A tryptophan lies in a loop of our target, the ribonuclease E inhibitor RraB from Betaproteobacteria. The site around it takes in a helix on one side and a patch of tyrosines and charged residues on the other. Our binder is a nanobody, and residues are numbered sequentially along each chain, without an antibody numbering scheme. The structures and binding effects are all computed estimates that experiments would have to confirm.

Here is the target: MQDTWPSDADGDVFRRLASDDFDFSMSHSIDFNVDFDSWPPSPDLVTVLKNQYPKLRVFEPRDGYRGYIQFVVDAKLTYELVMFVQSEVSALVRSYGGICESWGVMNK

And here is the starting nanobody: QVQLQESGGGLVQAGGSLRLSCAASGRTDSAHARGWFRQAPGKEREFVATIDVRRPQFYYTDSVKGRFTISRDNAKNTVYLQMNSLKPDDTAVYYCAASDGNIFVFYSALVYDYWGQGTQVTVSS

Predicted starting complex, target first:
Amino acid sequence: MQDTWPSDADGDVFRRLASDDFDFSMSHSIDFNVDFDSWPPSPDLVTVLKNQYPKLRVFEPRDGYRGYIQFVVDAKLTYELVMFVQSEVSALVRSYGGICESWGVMNK
Amino acid sequence: QVQLQESGGGLVQAGGSLRLSCAASGRTDSAHARGWFRQAPGKEREFVATIDVRRPQFYYTDSVKGRFTISRDNAKNTVYLQMNSLKPDDTAVYYCAASDGNIFVFYSALVYDYWGQGTQVTVSS
């Protein structure tokens, strides 16, 4: 019954959220994470990302954890949105050793 | 398959501390999200804390902030929950959970693919 999304990892998450009565009709703060092969990322890249995604934080490596960038998109959560953002940002950051393939929503 | 094994539960006086451990085995190379949930008798399983083992990305439910700390030892493939200033309201079975993939939704138990058997924590007054 919950087969309105593609059969992939992201689609599976949407099916699970629907089963948990997630409210897709309202706006949510959607976190996206950018991971890098090495640290730190280029300051030029950080500037470009912040221009497109103003709600952006840089998390430095610490205690054996690698550093990363997180940005927030306030929108209705849709499969199309998360796939578009991950794809577009990954294309932007790839030449800097980055990838955007992780997202999450903190609140129902 | 990922297998999770909790340990470190027990009986402790209010104000005391316990450290829970969750050892992961099997195909764990893609199981990056780890979490702790708890269930008191007659209540729904509730989110406690979550970590992505790759990054300093931690989240806690409000009632445990400042008292509980989630951490990891990637060499042992183990996640810990340090519980300080314990209260009787913290009494529950604590479950370790893990999810495959890079997607991270940390409040919902339904997102987690793998679960341990649970370990009892009892806080006496």
């Amino acid at each position: 019954m919950q087969d309105t999304w593609p059969s992939d990892a992201d689609g599976d998450v949407f099916r699970r959220l629907a089963s948990d009565d997630f409210d897709f009709s309202m706006s949510h703060s959607i976190d996206f994470n950018v991971d890098f092969d090495s640290w730190p990322p280029s300051p030029d890249l950080v500037t470009v990302l912040k221009n497109q995604y103003p709600k952006l934080r840089v998390f430095e490596p610490r205690d054996g954890y690698r550093g990363y960038i997180q940005f927030v998109v306030d929108a209705k959560l849709t499969y199309e949105l998360v796939m578009f953002v991950q794809s577009e940002v990954s294309a932007l950051v790839r030449s800097y050793g980055g990838i955007c393939e992780s997202w999450g929503v903190m609140n129902k | 398959q990922v297998q999770l094994q909790e340990s470190g539960g027990g009986l402790v006086q209010a104000g005391g501390s316990l450290r829970l451990s969750c050892a992961a085995s099997g195909r764990t190379d893609s199981a990056h999200a780890r979490g702790w949930f708890r269930q008191a008798p007659g209540k729904e399983r509730e989110f406690v804390a979550t970590i992505d083992v790759r990054r300093p990305q931690f989240y806690y439910t409000d009632s445990v902030k400042g008292r509980f700390t989630i951490s990891r030892d990637n060499a042992k493939n183990t996640v810990y929950l340090q519980m300080n200033s314990l209260k009787p309201d913290d009494t529950a079975v604590y479950y370790c959970a893990a999810s495959d993939g890079n997607i991270f939704v940390f409040y919902s138990a339904l997102v987690y693919d793998y679960w341990g058997q649970g370990t009892q924590v009892t806080v006496s007054s």

That tryptophan is the target's Trp103. The binder's CDR3 loop runs alongside it and reaches the helix bearing Arg16 and Asp20, while CDR2 faces the target's Asp35, Tyr65, Arg66 and Tyr68. Each trial changes the running best, which for now is the starting design.

We begin in CDR3 with Val111 to Met. The valine's backbone hydrogen-bonds to the target's Arg16. With this swap, predicted binding goes up. Methionine packs against the target's Arg16 and Leu17, and the binder's Leu110 picks up a backbone hydrogen bond to Arg16. The longer, flexible side chain probably reaches greasy surface on the helix that valine cannot. Met111 joins the running best.

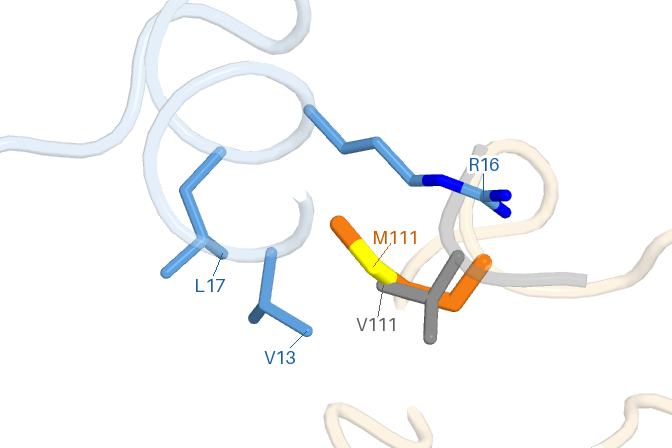
Val111 to Met beside the target's Val13, Arg16 and Leu17, with the old side chain gray, the new one orange and target residues blue. Dashes in these pictures mark polar contacts in a single prediction; the text counts only contacts that most of the models share.

Next door, we try Leu110 to Ala. The leucine rests on the target's Ser19 and Asp20, with its backbone bonded to Arg16. The variant probably binds about as strongly as the running best. Alanine keeps that bond and the Asp20 contact but gives up Ser19, suggesting that leucine's bulk adds little on this polar surface. Leu110 stays.

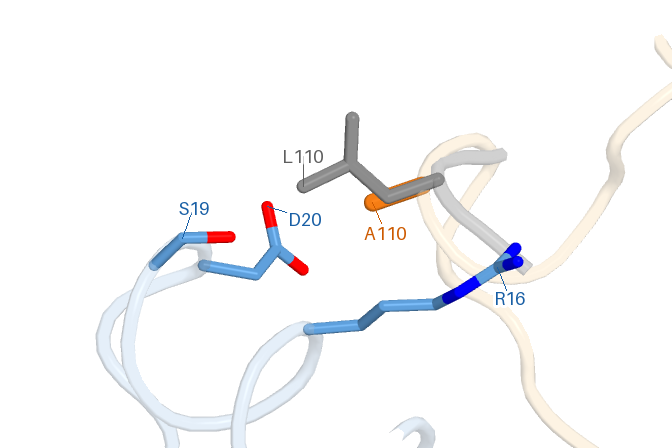
Leu110 to Ala, with the target's Arg16, Ser19 and Asp20.

Now come two swaps together, Phe58 to Glu in CDR2 and Phe104 to Val in CDR3. Phe58 only grazes the target's Arg62 and Tyr65, while Phe104 pairs backbone to backbone with the target's Trp103 and Val105. Predicted affinity is greatly diminished. Glu58 merely brushes Arg62. Val104 packs against the target's Ser102, Trp103 and Gly104 but loses the bond to Val105, and backbone bonds from the binder's Arg54 and Asn102 go too. Frayed pairing may be the cost, though we cannot separate the swaps. Neither is kept.

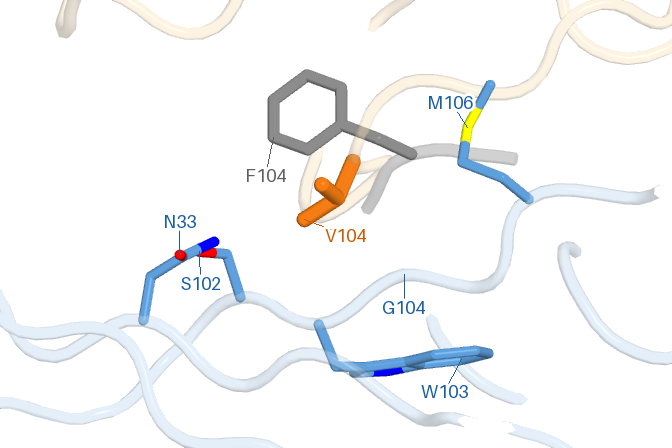
Phe104 to Val, with the target's Asn33, Ser102, Trp103, Gly104 and Met106.

Consider Arg54 to Val, in CDR2. The arginine shares a backbone hydrogen bond with the target's Arg66, which puts positive charges close together. The result is expected to be a looser binder. Valine removes the like charge, keeps the bond and packs on Arg66, although the binder's Pro56 leaves the target's Arg62. These contacts hardly explain the drop; perhaps a greasy, branched side chain suits this stretch of loop poorly. Arg54 stays.

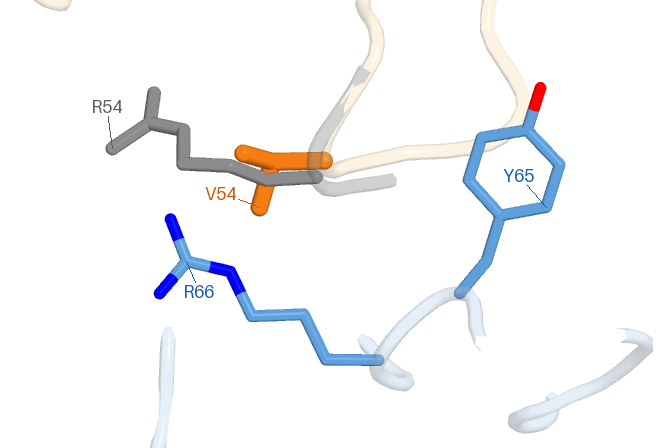
Arg54 to Val, with the target's Tyr65 and Arg66.

Back in CDR3, we have Phe106 to Pro. The phenylalanine lies against the target's Val105 and Met106. Predicted binding rises sharply. Proline touches only Met106, and the binder's framework Arg72 regains a hydrogen bond to the target's Gly64 backbone that lapsed in the first trial. Since proline restricts the backbone, it may hold CDR3 in a shape that already fits. Pro106 is carried forward.

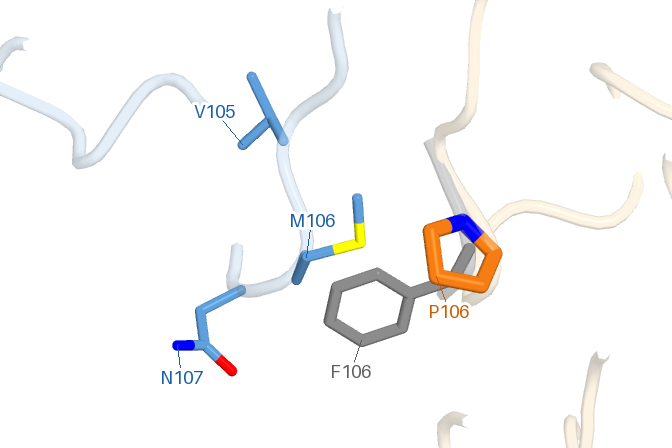
Phe106 to Pro, with the target's Val105, Met106 and Asn107.

On this new background we revisit Leu110 to Ala, the leucine still contacting the target's Arg16, Ser19 and Asp20. The variant probably binds about as well as the running best. Alanine keeps the backbone bond and packs on Arg16 and Asp20, while the binder's Met111 loses its own bond to Arg16 and its contact with the target's Leu17. Again the large side chain looks dispensable, but with no gain we keep it.

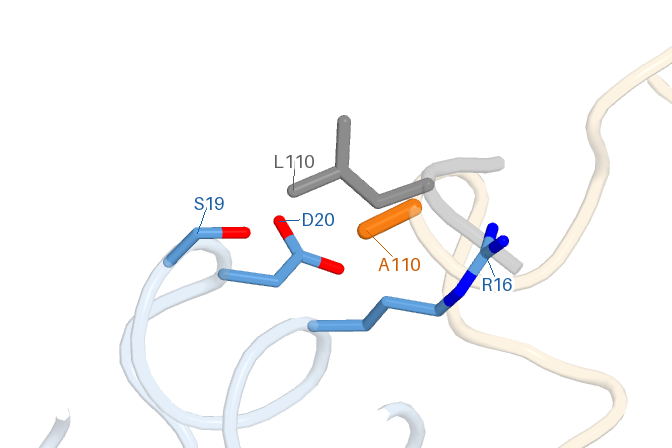
Leu110 to Ala on the Pro106 background, with the target's Arg16, Ser19 and Asp20.

Over in CDR1, the swap is His32 to Tyr. The histidine has no lasting contact with the target. Predicted affinity is essentially retained. Tyrosine finds no steady partner either, so the position seems to lie outside the interface. His32 remains.

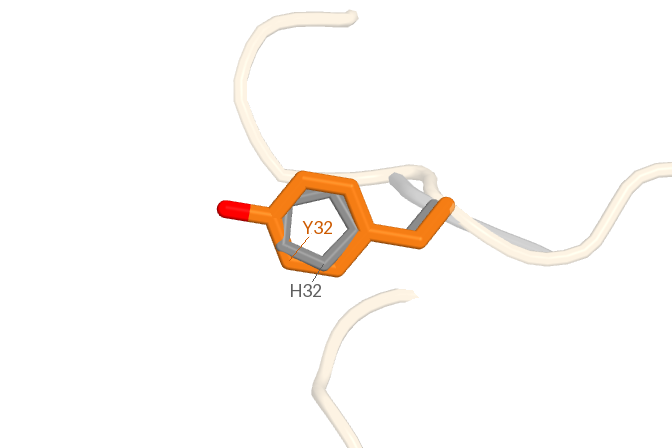
His32 to Tyr, with no target residue near enough to be drawn.

The next trial pairs Pro56 to Gly in CDR2 with Tyr107 to Asn in CDR3. The proline sits against the target's Tyr65 and Tyr68, and the tyrosine against the target's Met106, Asn107 and Lys108. Together they give what is predicted to be a tighter binder. Gly56 just skims Tyr65. The binder's new Asn107 leaves Lys108 but hydrogen-bonds to the backbone of the target's Asn107. The binder's Arg55 and Val105 also gain packing, while its Tyr59 and Met111 lose some. The new bond, a more flexible CDR2, or both could be responsible. Both swaps enter the running best.

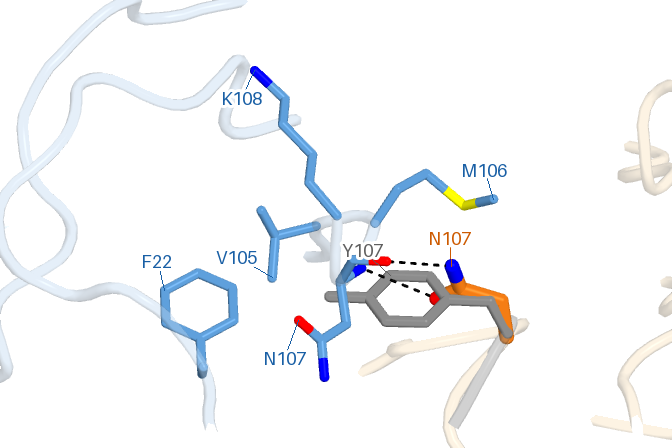
Tyr107 to Asn, with the target's Phe22, Val105, Met106, Asn107 and Lys108.

Now take the binder's Val105 to Pro, in CDR3. This valine nestles against the target's Leu17 and Val105. Predicted binding falls steeply. No reliable pose emerges, so we have no new contacts to read. Proline lacks a backbone amide hydrogen, and placing it directly before Pro106 may bend the loop away from its partner. The valine stays.

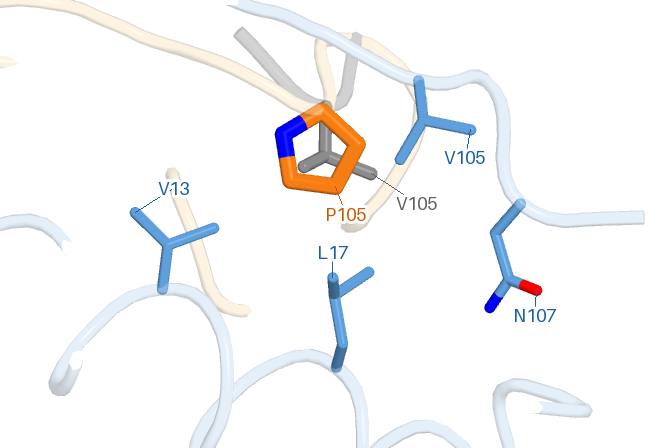
The binder's Val105 to Pro, with the target's Val13, Leu17, Val105 and Asn107.

We return to CDR2 for Phe58 to Trp, where the phenylalanine makes only glancing contact with the target's Arg62 and Tyr65. This variant is expected to bind about as strongly. The larger ring does settle against Arg62, but a contact at the rim is probably worth little. We keep Phe58.

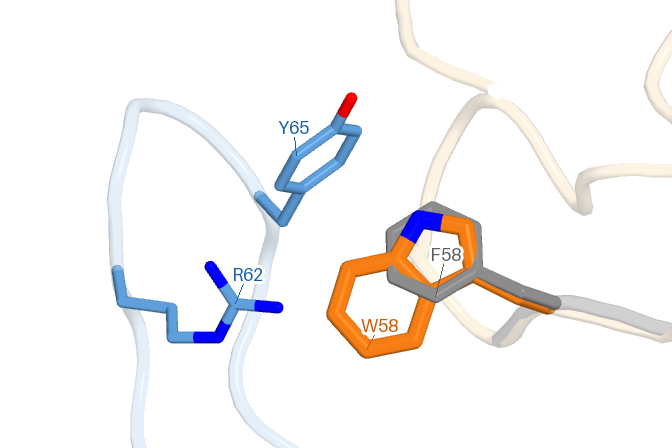
Phe58 to Trp, with the target's Arg62 and Tyr65.

Here we combine Asp52 to Ser in CDR2 with Leu110 to Phe in CDR3. Asp52 brushes the target's Tyr65, and Leu110 meets the target's Arg16, Ser19 and Asp20. Modelled affinity drops a long way. Both new residues keep the old contacts, but CDR2 shifts. The binder's Ile51 leaves Tyr65, its Gly56 bonds to the target's Arg62, and its Arg54 trades the backbone bond with the target's Arg66 for a salt bridge to Asp35. Asp52 may help shape the loop, or phenylalanine may be too bulky; this trial cannot say which. Neither swap is kept.

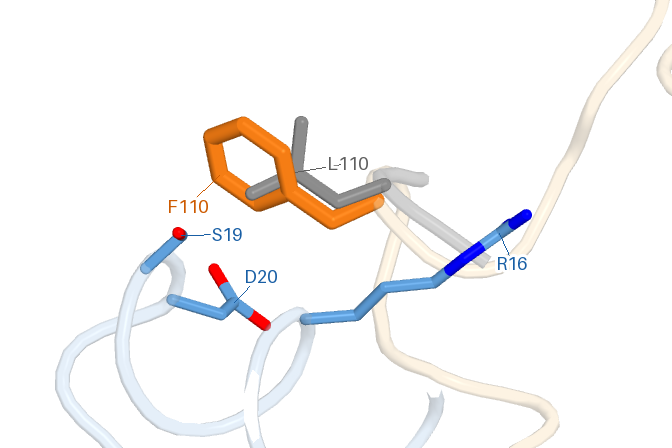
Leu110 to Phe, with the target's Arg16, Ser19 and Asp20.

Next is Asn102 to Arg, in CDR3. The asparagine packs on the target's Ser102 and makes backbone hydrogen bonds with Ser102 and Trp103. The outcome is predicted to be about as tight a binder as the running best. Arginine forms a salt bridge with the target's Asp10 and hydrogen bonds to its Gln86 and Glu101 backbone. However, the Trp103 bond goes, as does the one from the binder's Met111 to the target's Arg16. Gains and losses may cancel, especially as exposed charges must shed water to pair. Asn102 stays.

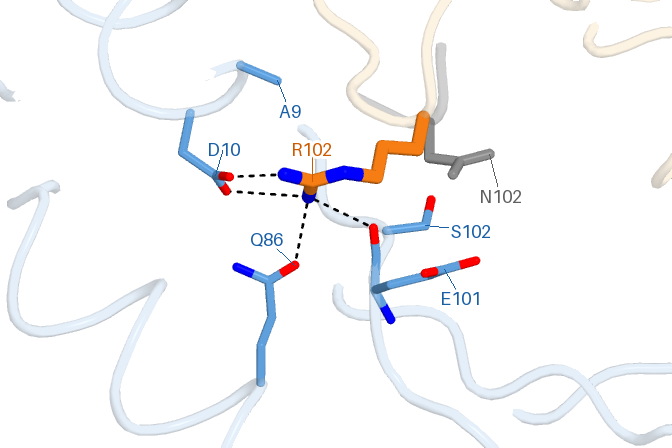
Asn102 to Arg, with the target's Ala9, Asp10, Gln86, Glu101 and Ser102.

Then comes Arg54 to Asn. The arginine now packs against the target's Arg66 as well as bonding to its backbone. Predicted binding is roughly flat. Asparagine preserves both interactions without the like charge, and the binder's Gly56 gains a backbone bond to the target's Arg62. Set beside the valine result, this suggests that the charge matters little, and that a polar side chain unbranched near the backbone fits best. Arg54 is retained.

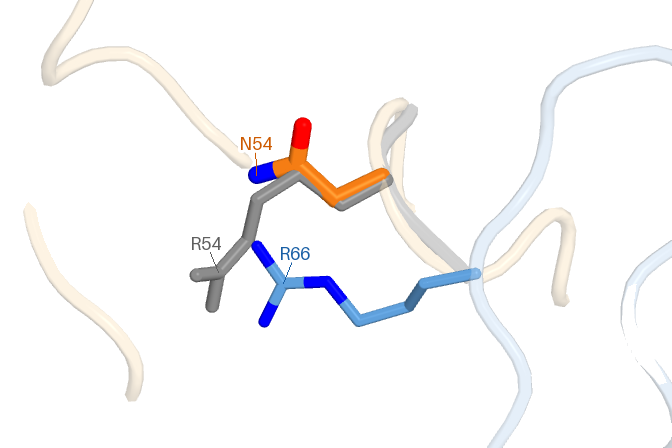
Arg54 to Asn, with the target's Arg66.

One step along CDR2, we try Arg55 to Lys. This arginine forms a salt bridge with the target's Asp35 and packs against its Asn33, Arg66 and Tyr68. The variant probably binds far less strongly. Lysine keeps the salt bridge and the Asn33 and Tyr68 contacts, but both it and the binder's Arg54 lose hold of Arg66, and the binder's Arg72 loses its bond to the target's Gly64. Charge alone seems insufficient; arginine's broad, flat tip may be what seats the loop. Arg55 stays.

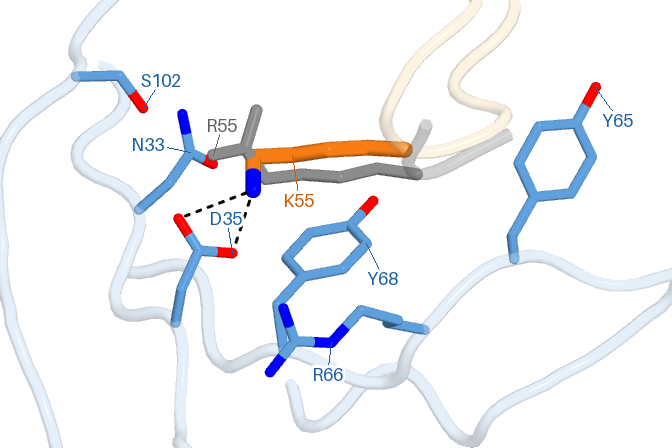
Arg55 to Lys, with the target's Asn33, Asp35, Tyr65, Arg66, Tyr68 and Ser102.

Now we change the binder's Val105 to Leu, where the valine touches the target's Leu17 and Val105. Predicted affinity is diminished. Leucine touches the same residues, so the contacts offer no explanation. Valine's compact shape and its preference for an extended backbone may suit this spot better than either leucine or proline. We keep the valine.

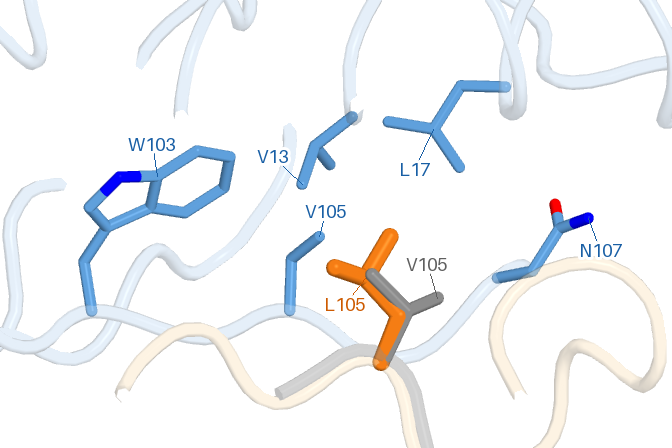
The binder's Val105 to Leu, with the target's Val13, Leu17, Trp103, Val105 and Asn107.

Beside it in CDR3 is Phe104 to Thr. The phenylalanine's backbone pairs with the target's Trp103 and Val105. We get what is expected to be a looser binder. Threonine packs on the target's Val13 and Trp103 and keeps the Val105 bond, but loses the bond to Trp103, while CDR2 contacts reshuffle. Valine here also came with incomplete pairing, so small branched residues may hold this backbone less well. Phe104 remains.

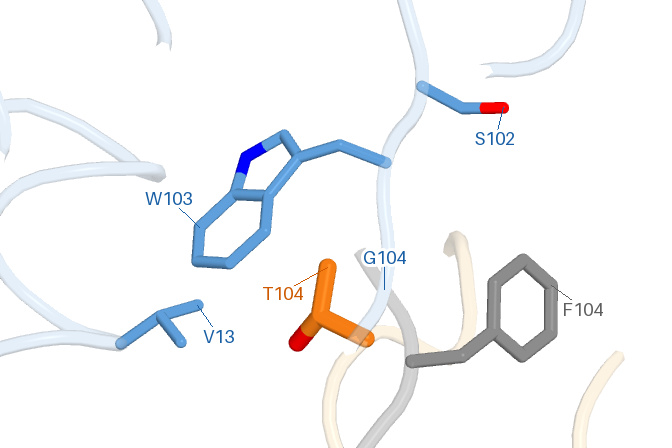
Phe104 to Thr, with the target's Val13, Ser102, Trp103 and Gly104.

In CDR2 again, we take Arg55 to Ile, replacing the residue that bridges to the target's Asp35 and lies against its Asn33, Arg66 and Tyr68. Computed binding goes far down. Isoleucine keeps only the Tyr68 contact, though the binder's Arg72 gains a hydrogen bond to the target's Tyr65. Taken with lysine, this suggests the site wants arginine's charge and shape together. Arg55 stays.

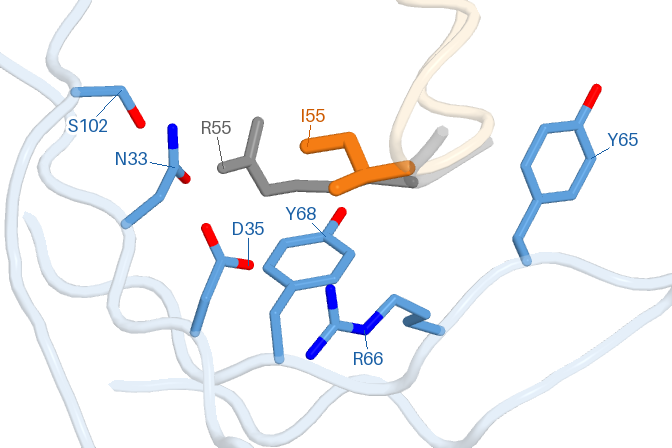
Arg55 to Ile, with the target's Asn33, Asp35, Tyr65, Arg66, Tyr68 and Ser102.

We now pair Ile51 to Ala in CDR2 with Met111 to Glu in CDR3. The isoleucine leans on the target's Tyr65; the methionine packs on the target's Val13 and Arg16 and bonds to Arg16 through its backbone. This variant probably binds much less strongly. Ala51 has no steady contact, and Glu111 exchanges methionine's interactions for a salt bridge with Arg16. The binder's Arg54 also lets go of the target's Arg66. Lost nonpolar packing may outweigh the new charge pair, but neither swap can be singled out, and neither is kept.

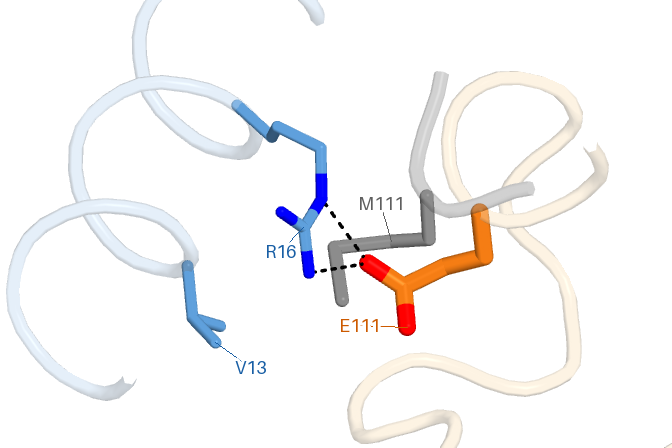
Met111 to Glu, with the target's Val13 and Arg16.

At the same position comes Met111 to Leu, the methionine again lying on the target's Val13 and Arg16 with its backbone bonded to Arg16. Predicted affinity is about the same. Leucine keeps the packing without the bond, which suggests that nonpolar reach is what counts here. Met111 stays.

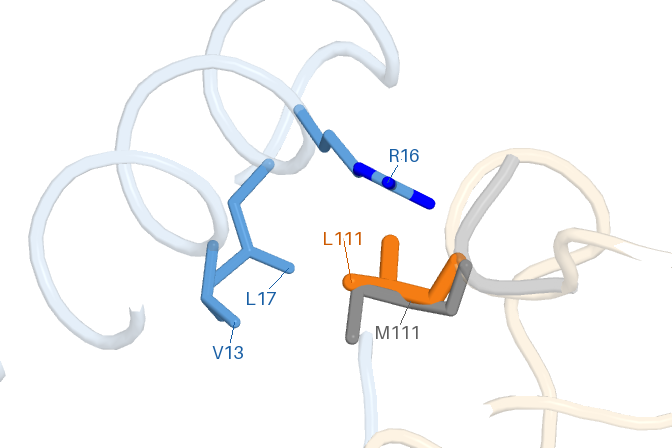
Met111 to Leu, with the target's Val13, Arg16 and Leu17.

So the overall best carries Pro56 to Gly, Phe106 to Pro, Tyr107 to Asn and Val111 to Met. It is predicted to bind far better than the starting design, and its interface is modelled with confidence.

Here is its sequence: QVQLQESGGGLVQAGGSLRLSCAASGRTDSAHARGWFRQAPGKEREFVATIDVRRGQFYYTDSVKGRFTISRDNAKNTVYLQMNSLKPDDTAVYYCAASDGNIFVPNSALMYDYWGQGTQVTVSS

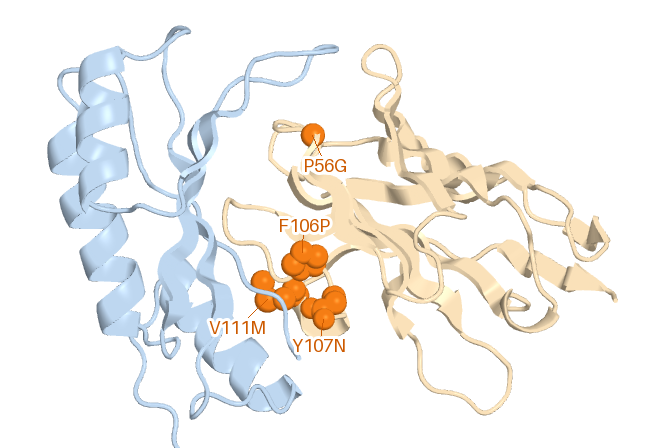
The whole final complex, with the target pale blue, the binder pale orange and the side chains that differ from the start as orange spheres.

What does this target want? Along its Trp103 loop, the predictions favor backbone pairing from a well-shaped CDR3, with phenylalanine at binder position 104, valine at 105 and proline at 106. Against its helix, they favor methionine or leucine at binder position 111, while the binder's Ile103, Ser108 and Asp113 supply contacts that no trial tests. In CDR2, they favor arginine at 55, facing the target's Asp35 and Tyr68, and arginine or asparagine at 54. Glycine at binder position 56 and asparagine at 107 are supported only as a pair.

On the binder, the predictions leave room for tyrosine at 32, tryptophan at 58, arginine at 102 and alanine at 110. They argue against valine at 54, lysine or isoleucine at 55, threonine at 104, and proline or leucine at 105. Above all, they favor preserving the backbone pairing and close nonpolar fit over trading either for another salt bridge.